Designing a nanobody against the UPF0102 protein EDF46_0786

A glutamate projects from a helix of the target, and all three binding loops of the starting nanobody gather around it. The target is the UPF0102 protein EDF46_0786 from Actinomycetes, and the sequence used may be a single domain of it. All structures here are computed, and every verdict rests on predictions rather than on measured affinity.

Target sequence: MTEDRTHSSPDRGSSPDRGSRLELGAAGEEIAAEYLRECGYRVLARNWRCPEGEIDIVVADDDWVVVVEVKTRSSHAAGHPFESVTPTKLARLRRLTGAWARENPREGSRLRVDAVAVTVAGTAPPTVEHLENVA

Starting nanobody (VHH): QVQLVESGGGLVQPGGSLRLSCAASGFTISEKGMSWVRQAPGEGFEWVSSILSSGLKFDGDSAKGRFTTSRDDAKNTLYLQMSNLQPEDTGVYYCATGMQYSNGPHSSSWGQGTQVTVSS

In silico complex, binder last:
């Protein structure tokens, strides 16, 4: 191992949050948003909150408004990220989707809930798994 | 017509530096994620680094601590600043649109590549 001279500084600008509990989830959401743009969607909202909870990402194309649940794991994480997508969670996502649609009406678009799982392996490019229409 | 043209490669001694450029046309570079990928002689493709449209960067092991990816929006150009180059960095370097994913490509356009040779 060459001595760490820290020429790369991916974490230096991040003060107390560097390597913290939130960095993995935030990185995963950025990757998911980029992936969805590459699919041809436009991002309408990130981390949208209402009294019933939070939607990670809302995207749209000409036909759909899609509420996207993002799950992120490292290569060391146990279990598949989609194993946490239970009937109870799907019902909650449907309620959140309804809440978003009431505050953000969009004529001519259908509503859909998708799940995106991001695996961030430190040495390899990320892995993105996308399940459409899970709710 | 998306086009990507890499330049800046050449012959360099171990420990040396190079800056690669990727001139983009047919799209606005800041609106897409961009990646550098390389191929050593007789090897498959190896992801080097990516920069997201947001500016967030992800580096592979080969790049960490030695290479810096950046872009100049006014010139519509992606850069790879390489330092402390070693013979194992020899190969053809390509820029590509989009992020690179471990579970396969997700729609990308690639340039023709620029040769980097590190030898004493």

Residues are numbered sequentially along each chain, not by an antibody scheme. The glutamate is the target's Glu34, which shares a helical surface with Ala27, Glu30, Ile31, Tyr35, Arg37 and Glu38. Alongside runs a target loop, Thr123 to Pro126, leading into a strand that carries Thr127 and Val128. The binder's CDR1 and CDR2 meet the helix, its framework rests against the loop, and CDR3 spans helix, loop and strand. Each step mutates the running best, initially the starting design, and is compared with it.

Step 1. Mutating the binder's Pro105 to Arg, in CDR3, gives a poorer predicted binder. The proline has no lasting contact with the target, and the arginine only grazes the target's Tyr35 and Val128. Its positive charge finds no acidic partner, so it seems to offer little in exchange for the proline's rigidity, although the contacts do not establish why the design suffers. The starting design remains the running best.

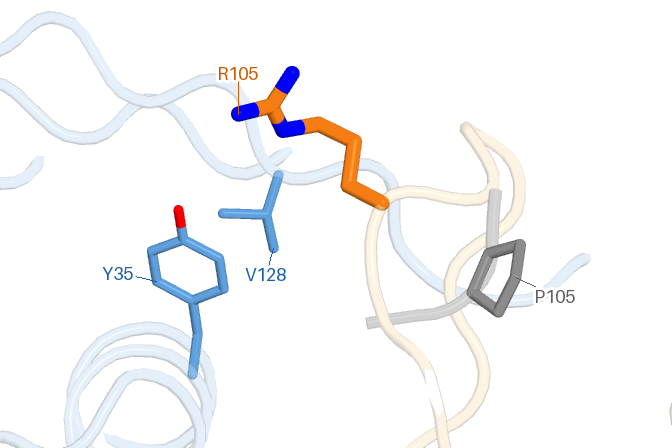
Pro105 to Arg near the target's Tyr35 and Val128, with the old side chain in gray, the new one in orange and target residues in blue. In every panel, a dashed line is a polar contact in that particular model; some don't hold up in repeat predictions, and the text doesn't count them.

Step 2. With Ser53 changed to Gly in CDR2, the nanobody is predicted to bind far more weakly. The serine hydrogen-bonds to the target's Glu34 through both its backbone and its side chain, whereas the variant cannot be placed reliably on the target. A small hydroxyl is a good donor for a carboxylate, and glycine removes it while also making the backbone more flexible. Either effect could contribute, and the serine stays.

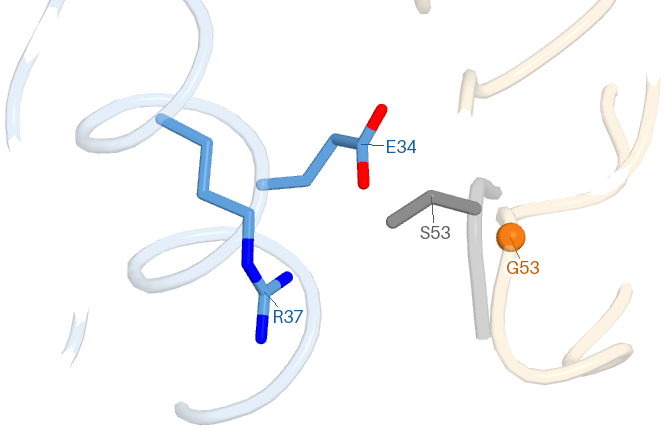
Ser53 to Gly, shown with the target's Glu34 and Arg37.

Step 3. Asp59 to Phe in CDR2 and Tyr101 to Asn in CDR3 are together expected to reduce affinity sharply. Beforehand, Asp59 only brushes the target's Gly122, while Tyr101 lies against Tyr35, Glu38 and Val128 and hydrogen-bonds to Glu38. Afterwards, no dependable binding arrangement emerges. Asparagine is too short to replace a broad ring tipped with a hydroxyl, which makes the lost tyrosine the likelier cause, but the two mutations are not tested separately. Neither is kept.

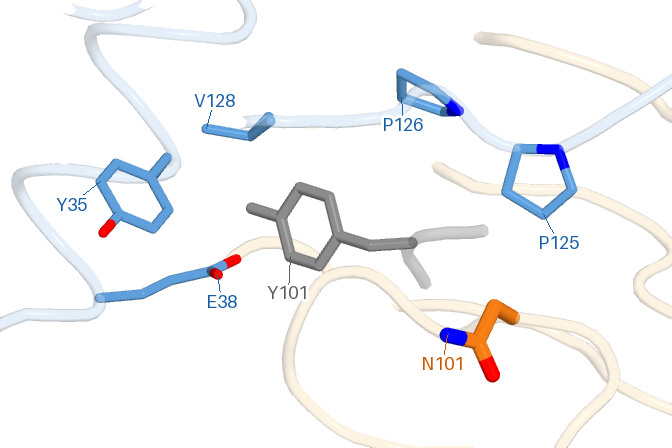
Tyr101 to Asn, overlaid on the earlier pose with the target's Tyr35, Glu38, Pro125, Pro126 and Val128.

Step 4. When Ser53 goes to His and His106, in CDR3, goes to Asn, predicted affinity is lower. His53 keeps the backbone hydrogen bond to the target's Glu34 and leans on Arg37, but the side-chain bond to Glu34 is gone. Asn106 still hydrogen-bonds to Glu38, yet lacks the ring that rested against Tyr35 and Glu38. The loss at position 53 echoes step 2, though either mutation may be responsible here. The running best is unchanged.

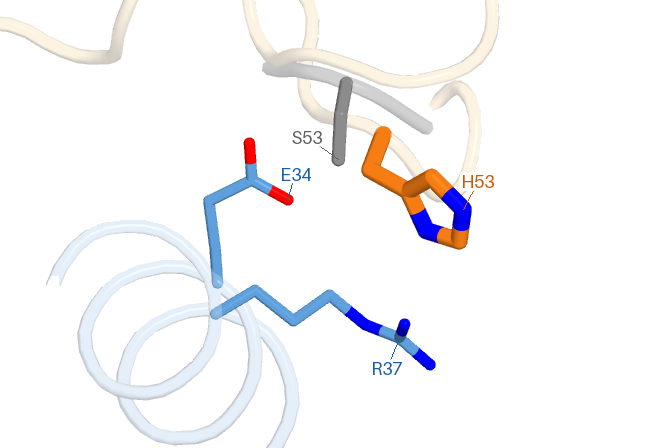
Ser53 to His beside the target's Glu34 and Arg37.

Step 5. Asn103 to Ser, in CDR3, is predicted to be damaging. Both side chains hydrogen-bond to the backbone of the target's Val128, but the shorter serine no longer rests against Thr127. Elsewhere, the binder's Leu52 picks up a contact with Ile31, which does not rescue the design. A hydrogen bond to this strand is apparently not the whole story, and the size and shape of the side chain may matter too. Asn103 is retained.

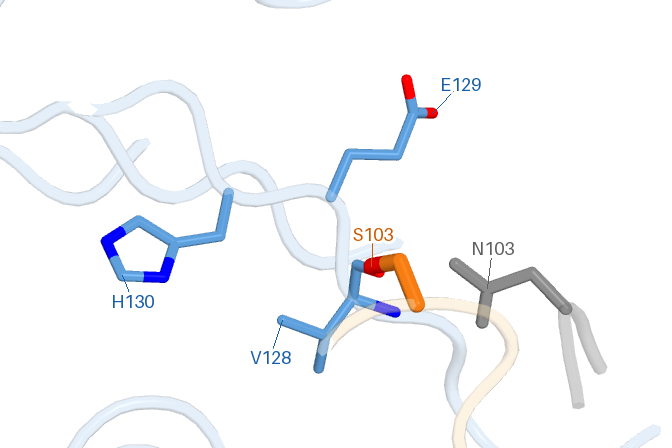
Asn103 to Ser beside the target's Val128, Glu129 and His130.

Step 6. The CDR3 pair Ser102 to Ala and Ser107 to Pro is predicted to be advantageous. Ser102 hydrogen-bonds to the backbone of the target's Pro125. Alanine trades that bond for nonpolar contact with the same proline and keeps the backbone-to-backbone bond with Pro126. Position 107 has no stable target contact before or after. A methyl group plausibly suits the proline-rich surface, and Pro107 may stiffen CDR3, but the credit cannot be divided. Elsewhere, the binder's Leu52 gains Ile31, Leu56 takes over Ala27 from Phe58, and Asp61 switches from leaning on Thr123 to hydrogen-bonding with it. Both mutations enter the running best.

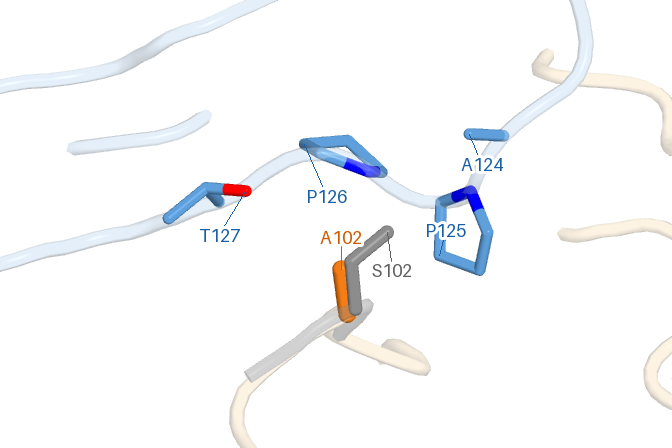
Ser102 to Ala with the target's Ala124, Pro125, Pro126 and Thr127.

Step 7. Combining Gly33 to Tyr in CDR1 with Ala102 to Trp produces a much poorer predicted binder. Tyr33 keeps the glycine's backbone hydrogen bond to the target's Glu34 and adds side-chain contact with it, but Trp102 loses the alanine's hold on Pro125 and Pro126. The whole nanobody shifts. Its Trp47 now reaches Pro126, Phe58 reaches Ala27, and Asp61 forms a backbone bond with Gly122. Meanwhile Ser53 loses a hydrogen bond it has been making to Arg37, and Asp61 and Lys64 let go of Thr123. One or both large rings probably lack room, and the pair is dropped.

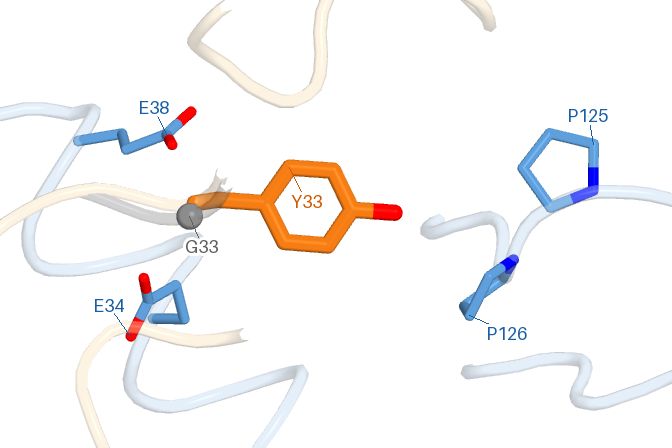
Gly33 to Tyr with the target's Glu34, Glu38, Pro125 and Pro126.

Step 8. A design carrying Leu52 to Lys in CDR2 and Ala102 to Pro is predicted to bind much more weakly. Leu52 sits against the target's Glu30, Ile31 and Glu34, and Ala102 against the proline loop, but the variant has no trustworthy placement. Lysine might look attractive between two glutamates, yet it would bring a charge close to the nonpolar Ile31. Proline, for its part, has no backbone NH and could disrupt the pairing with Pro126. Either explanation is possible, and neither mutation goes forward.

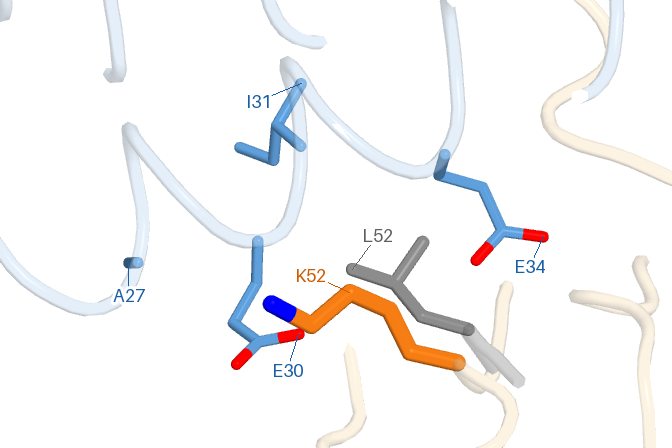
Leu52 to Lys, overlaid on the earlier pose with the target's Ala27, Glu30, Ile31 and Glu34.

Step 9. For Gly33 to Tyr together with Gly98 to Tyr, in CDR3, predicted affinity is far lower. In the running best, the backbone of Gly33 bonds to the target's Glu34, and Gly98 just skims Glu38. With both tyrosines, the modelled complex is too uncertain to interpret. Glycines often let a backbone approach a helix closely, so crowding is a reasonable guess, though it cannot be assigned to one position. Both glycines stay.

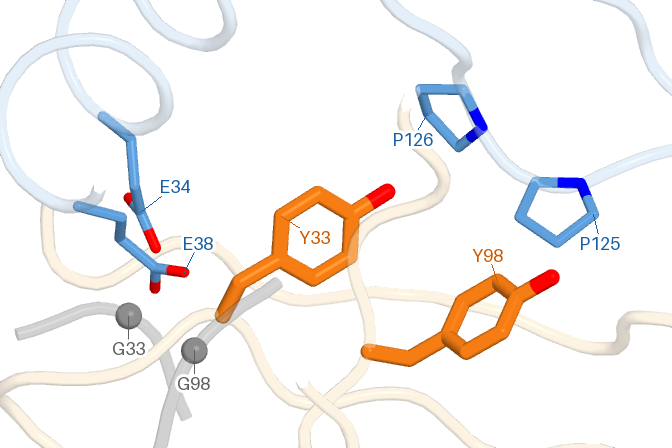
Gly33 to Tyr and Gly98 to Tyr with the target's Glu34, Glu38, Pro125 and Pro126.

Step 10. Gly33 to Ala is predicted to be tolerated, leaving the design about level with the running best. The backbone hydrogen bond to the target's Glu34 survives, and the new methyl group touches that glutamate. However, the binder's Tyr101 no longer lies against Glu38. There appears to be room for a methyl group but no net reward for it, so the running best keeps its glycine.

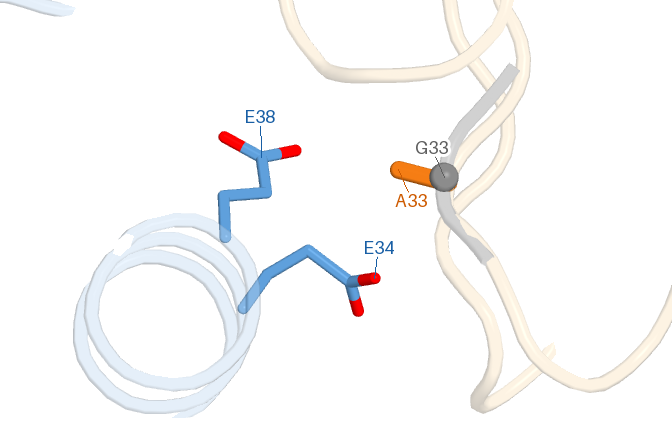
Gly33 to Ala beside the target's Glu34 and Glu38.

Step 11. Ser54 to Gly in CDR2, paired with Gln100 to Pro in CDR3, is expected to reduce affinity. Glycine gives up the serine's hydrogen bond to the target's Glu30 and makes no lasting contact in its place. Gln100 rests on Pro125, which the compact proline hardly reaches. Each mutation weakens a contact on a different side of the site, so both could contribute. The pair is set aside.

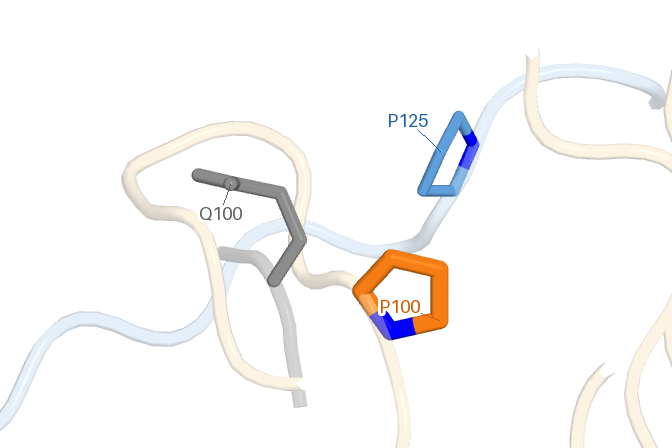
Gln100 to Pro beside the target's Pro125.

Step 12. Changing Gly33 to Asn makes the nanobody a far poorer predicted binder. The glycine's backbone bonds to the target's Glu34, but the variant yields no credible complex in which to look for that bond. Asparagine could in principle donate a hydrogen bond to a glutamate. Given that alanine is tolerated and both Tyr33 designs fare badly, the simplest inference is that this position has space for very little side chain. Gly33 remains.

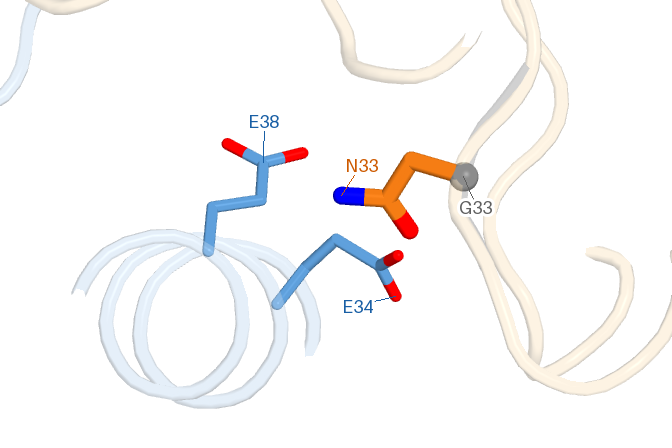
Gly33 to Asn, overlaid on the earlier pose with the target's Glu34 and Glu38.

Step 13. After Asn103 is lengthened to Gln, the nanobody is predicted to bind more weakly. Glutamine lies against the target's Thr127 but loses the hydrogen bond to the Val128 backbone. Farther away, the binder's Ser53 loses its bond to Arg37, Asp61 touches Thr123 without bonding to it, and Lys64 leaves Thr123. Since the shorter serine also does worse, asparagine seems to have the best reach and shape of the three for this strand, and it stays.

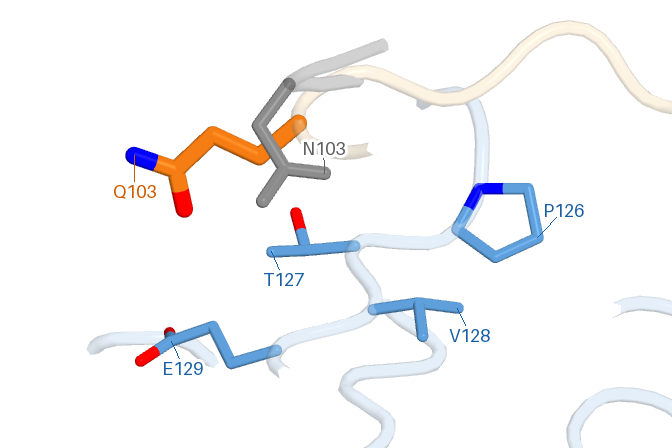
Asn103 to Gln with the target's Pro126, Thr127, Val128 and Glu129.

Step 14. Phe58 to Leu, in CDR2, is expected to enhance affinity. The phenylalanine contacts the target's Ile31, whereas leucine touches both Ile31 and Pro126, bridging helix and loop. The binder's Met99 also moves off Pro126 and settles against Glu34 and Glu38. A branched aliphatic side chain probably fits this nonpolar patch better than a flat ring does. This mutation is made alone, so it earns the credit, and it joins the running best.

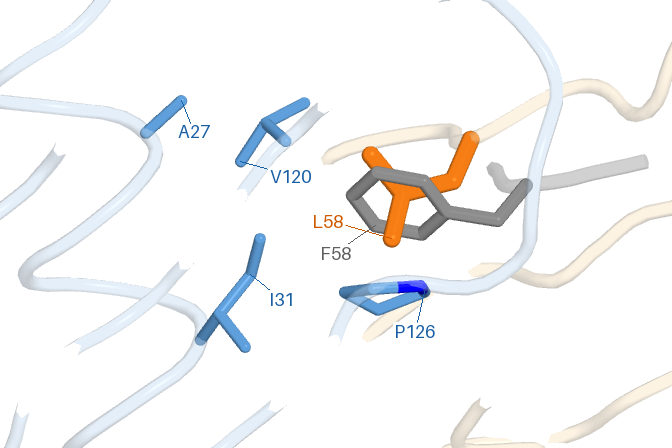
Phe58 to Leu among the target's Ala27, Ile31, Val120 and Pro126.

Step 15. Pro105 to Arg, now in the Leu58 design, leaves predicted affinity essentially unchanged. The proline again has no persistent contact, and the arginine merely brushes the target's Tyr35, Glu38 and Cys39, without forming a salt bridge. The same mutation is unfavorable in step 1, so its cost seems to depend on the rest of the binder, in a way these contacts do not explain. Pro105 is kept.

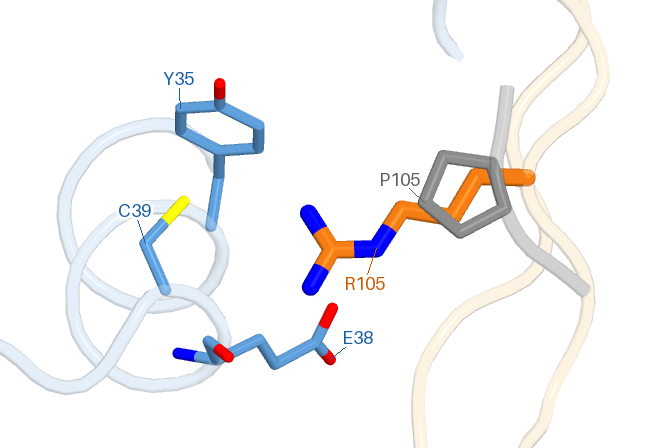
Pro105 to Arg near the target's Tyr35, Glu38 and Cys39.

The best design overall comes from step 14 and carries Phe58 to Leu, Ser102 to Ala and Ser107 to Pro. It is predicted to bind far more tightly than the starting nanobody, although confidence in its modelled interface is only moderate.

Final nanobody: QVQLVESGGGLVQPGGSLRLSCAASGFTISEKGMSWVRQAPGEGFEWVSSILSSGLKLDGDSAKGRFTTSRDDAKNTLYLQMSNLQPEDTGVYYCATGMQYANGPHPSSWGQGTQVTVSS

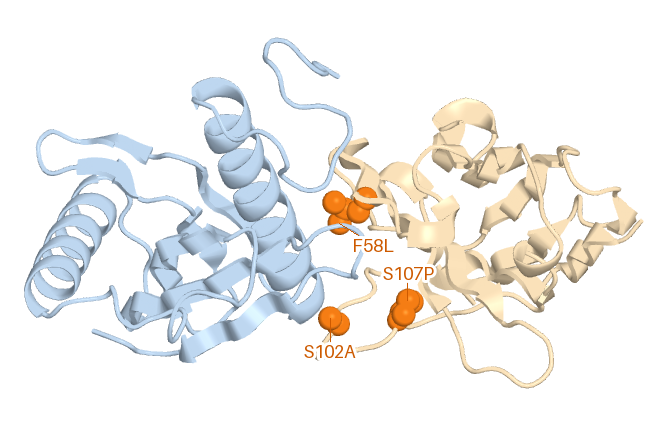
The final complex, with the target in pale blue, the binder in pale orange and the side chains that differ from the start as orange spheres.

Along the target's helix, the predictions favor small residues that approach the glutamates closely. Glu34 takes hydrogen bonds from the backbone at binder position 33, where glycine or alanine suits, and from Ser53, which also reaches Arg37. Ser54 bonds to Glu30, while Met99 and Tyr101 cover Glu38, the tyrosine extending to Tyr35 and Val128. Around the target's Ala27, Ile31 and Pro126, the favored design uses leucines at positions 52, 56 and 58, with the direct evidence coming from 58.

At the target's loop and strand, the predictions favor a small residue at binder position 102 that pairs its backbone with Pro126, with alanine and Pro107 supported only as a pair. They also favor asparagine at 103 for the Val128 backbone. The framework's Trp47, Asp61 and Lys64 complete the contact with the loop, but are never varied. The changes to avoid are anything larger than alanine at 33, removal of the Ser53 hydroxyl, and a shorter or longer replacement for Asn103, while arginine at 105 brings no predicted gain. On the weaker evidence of paired mutations, the predictions also discourage lysine at 52, tyrosine at 98, tryptophan or proline at 102, and loss of the Tyr101 ring.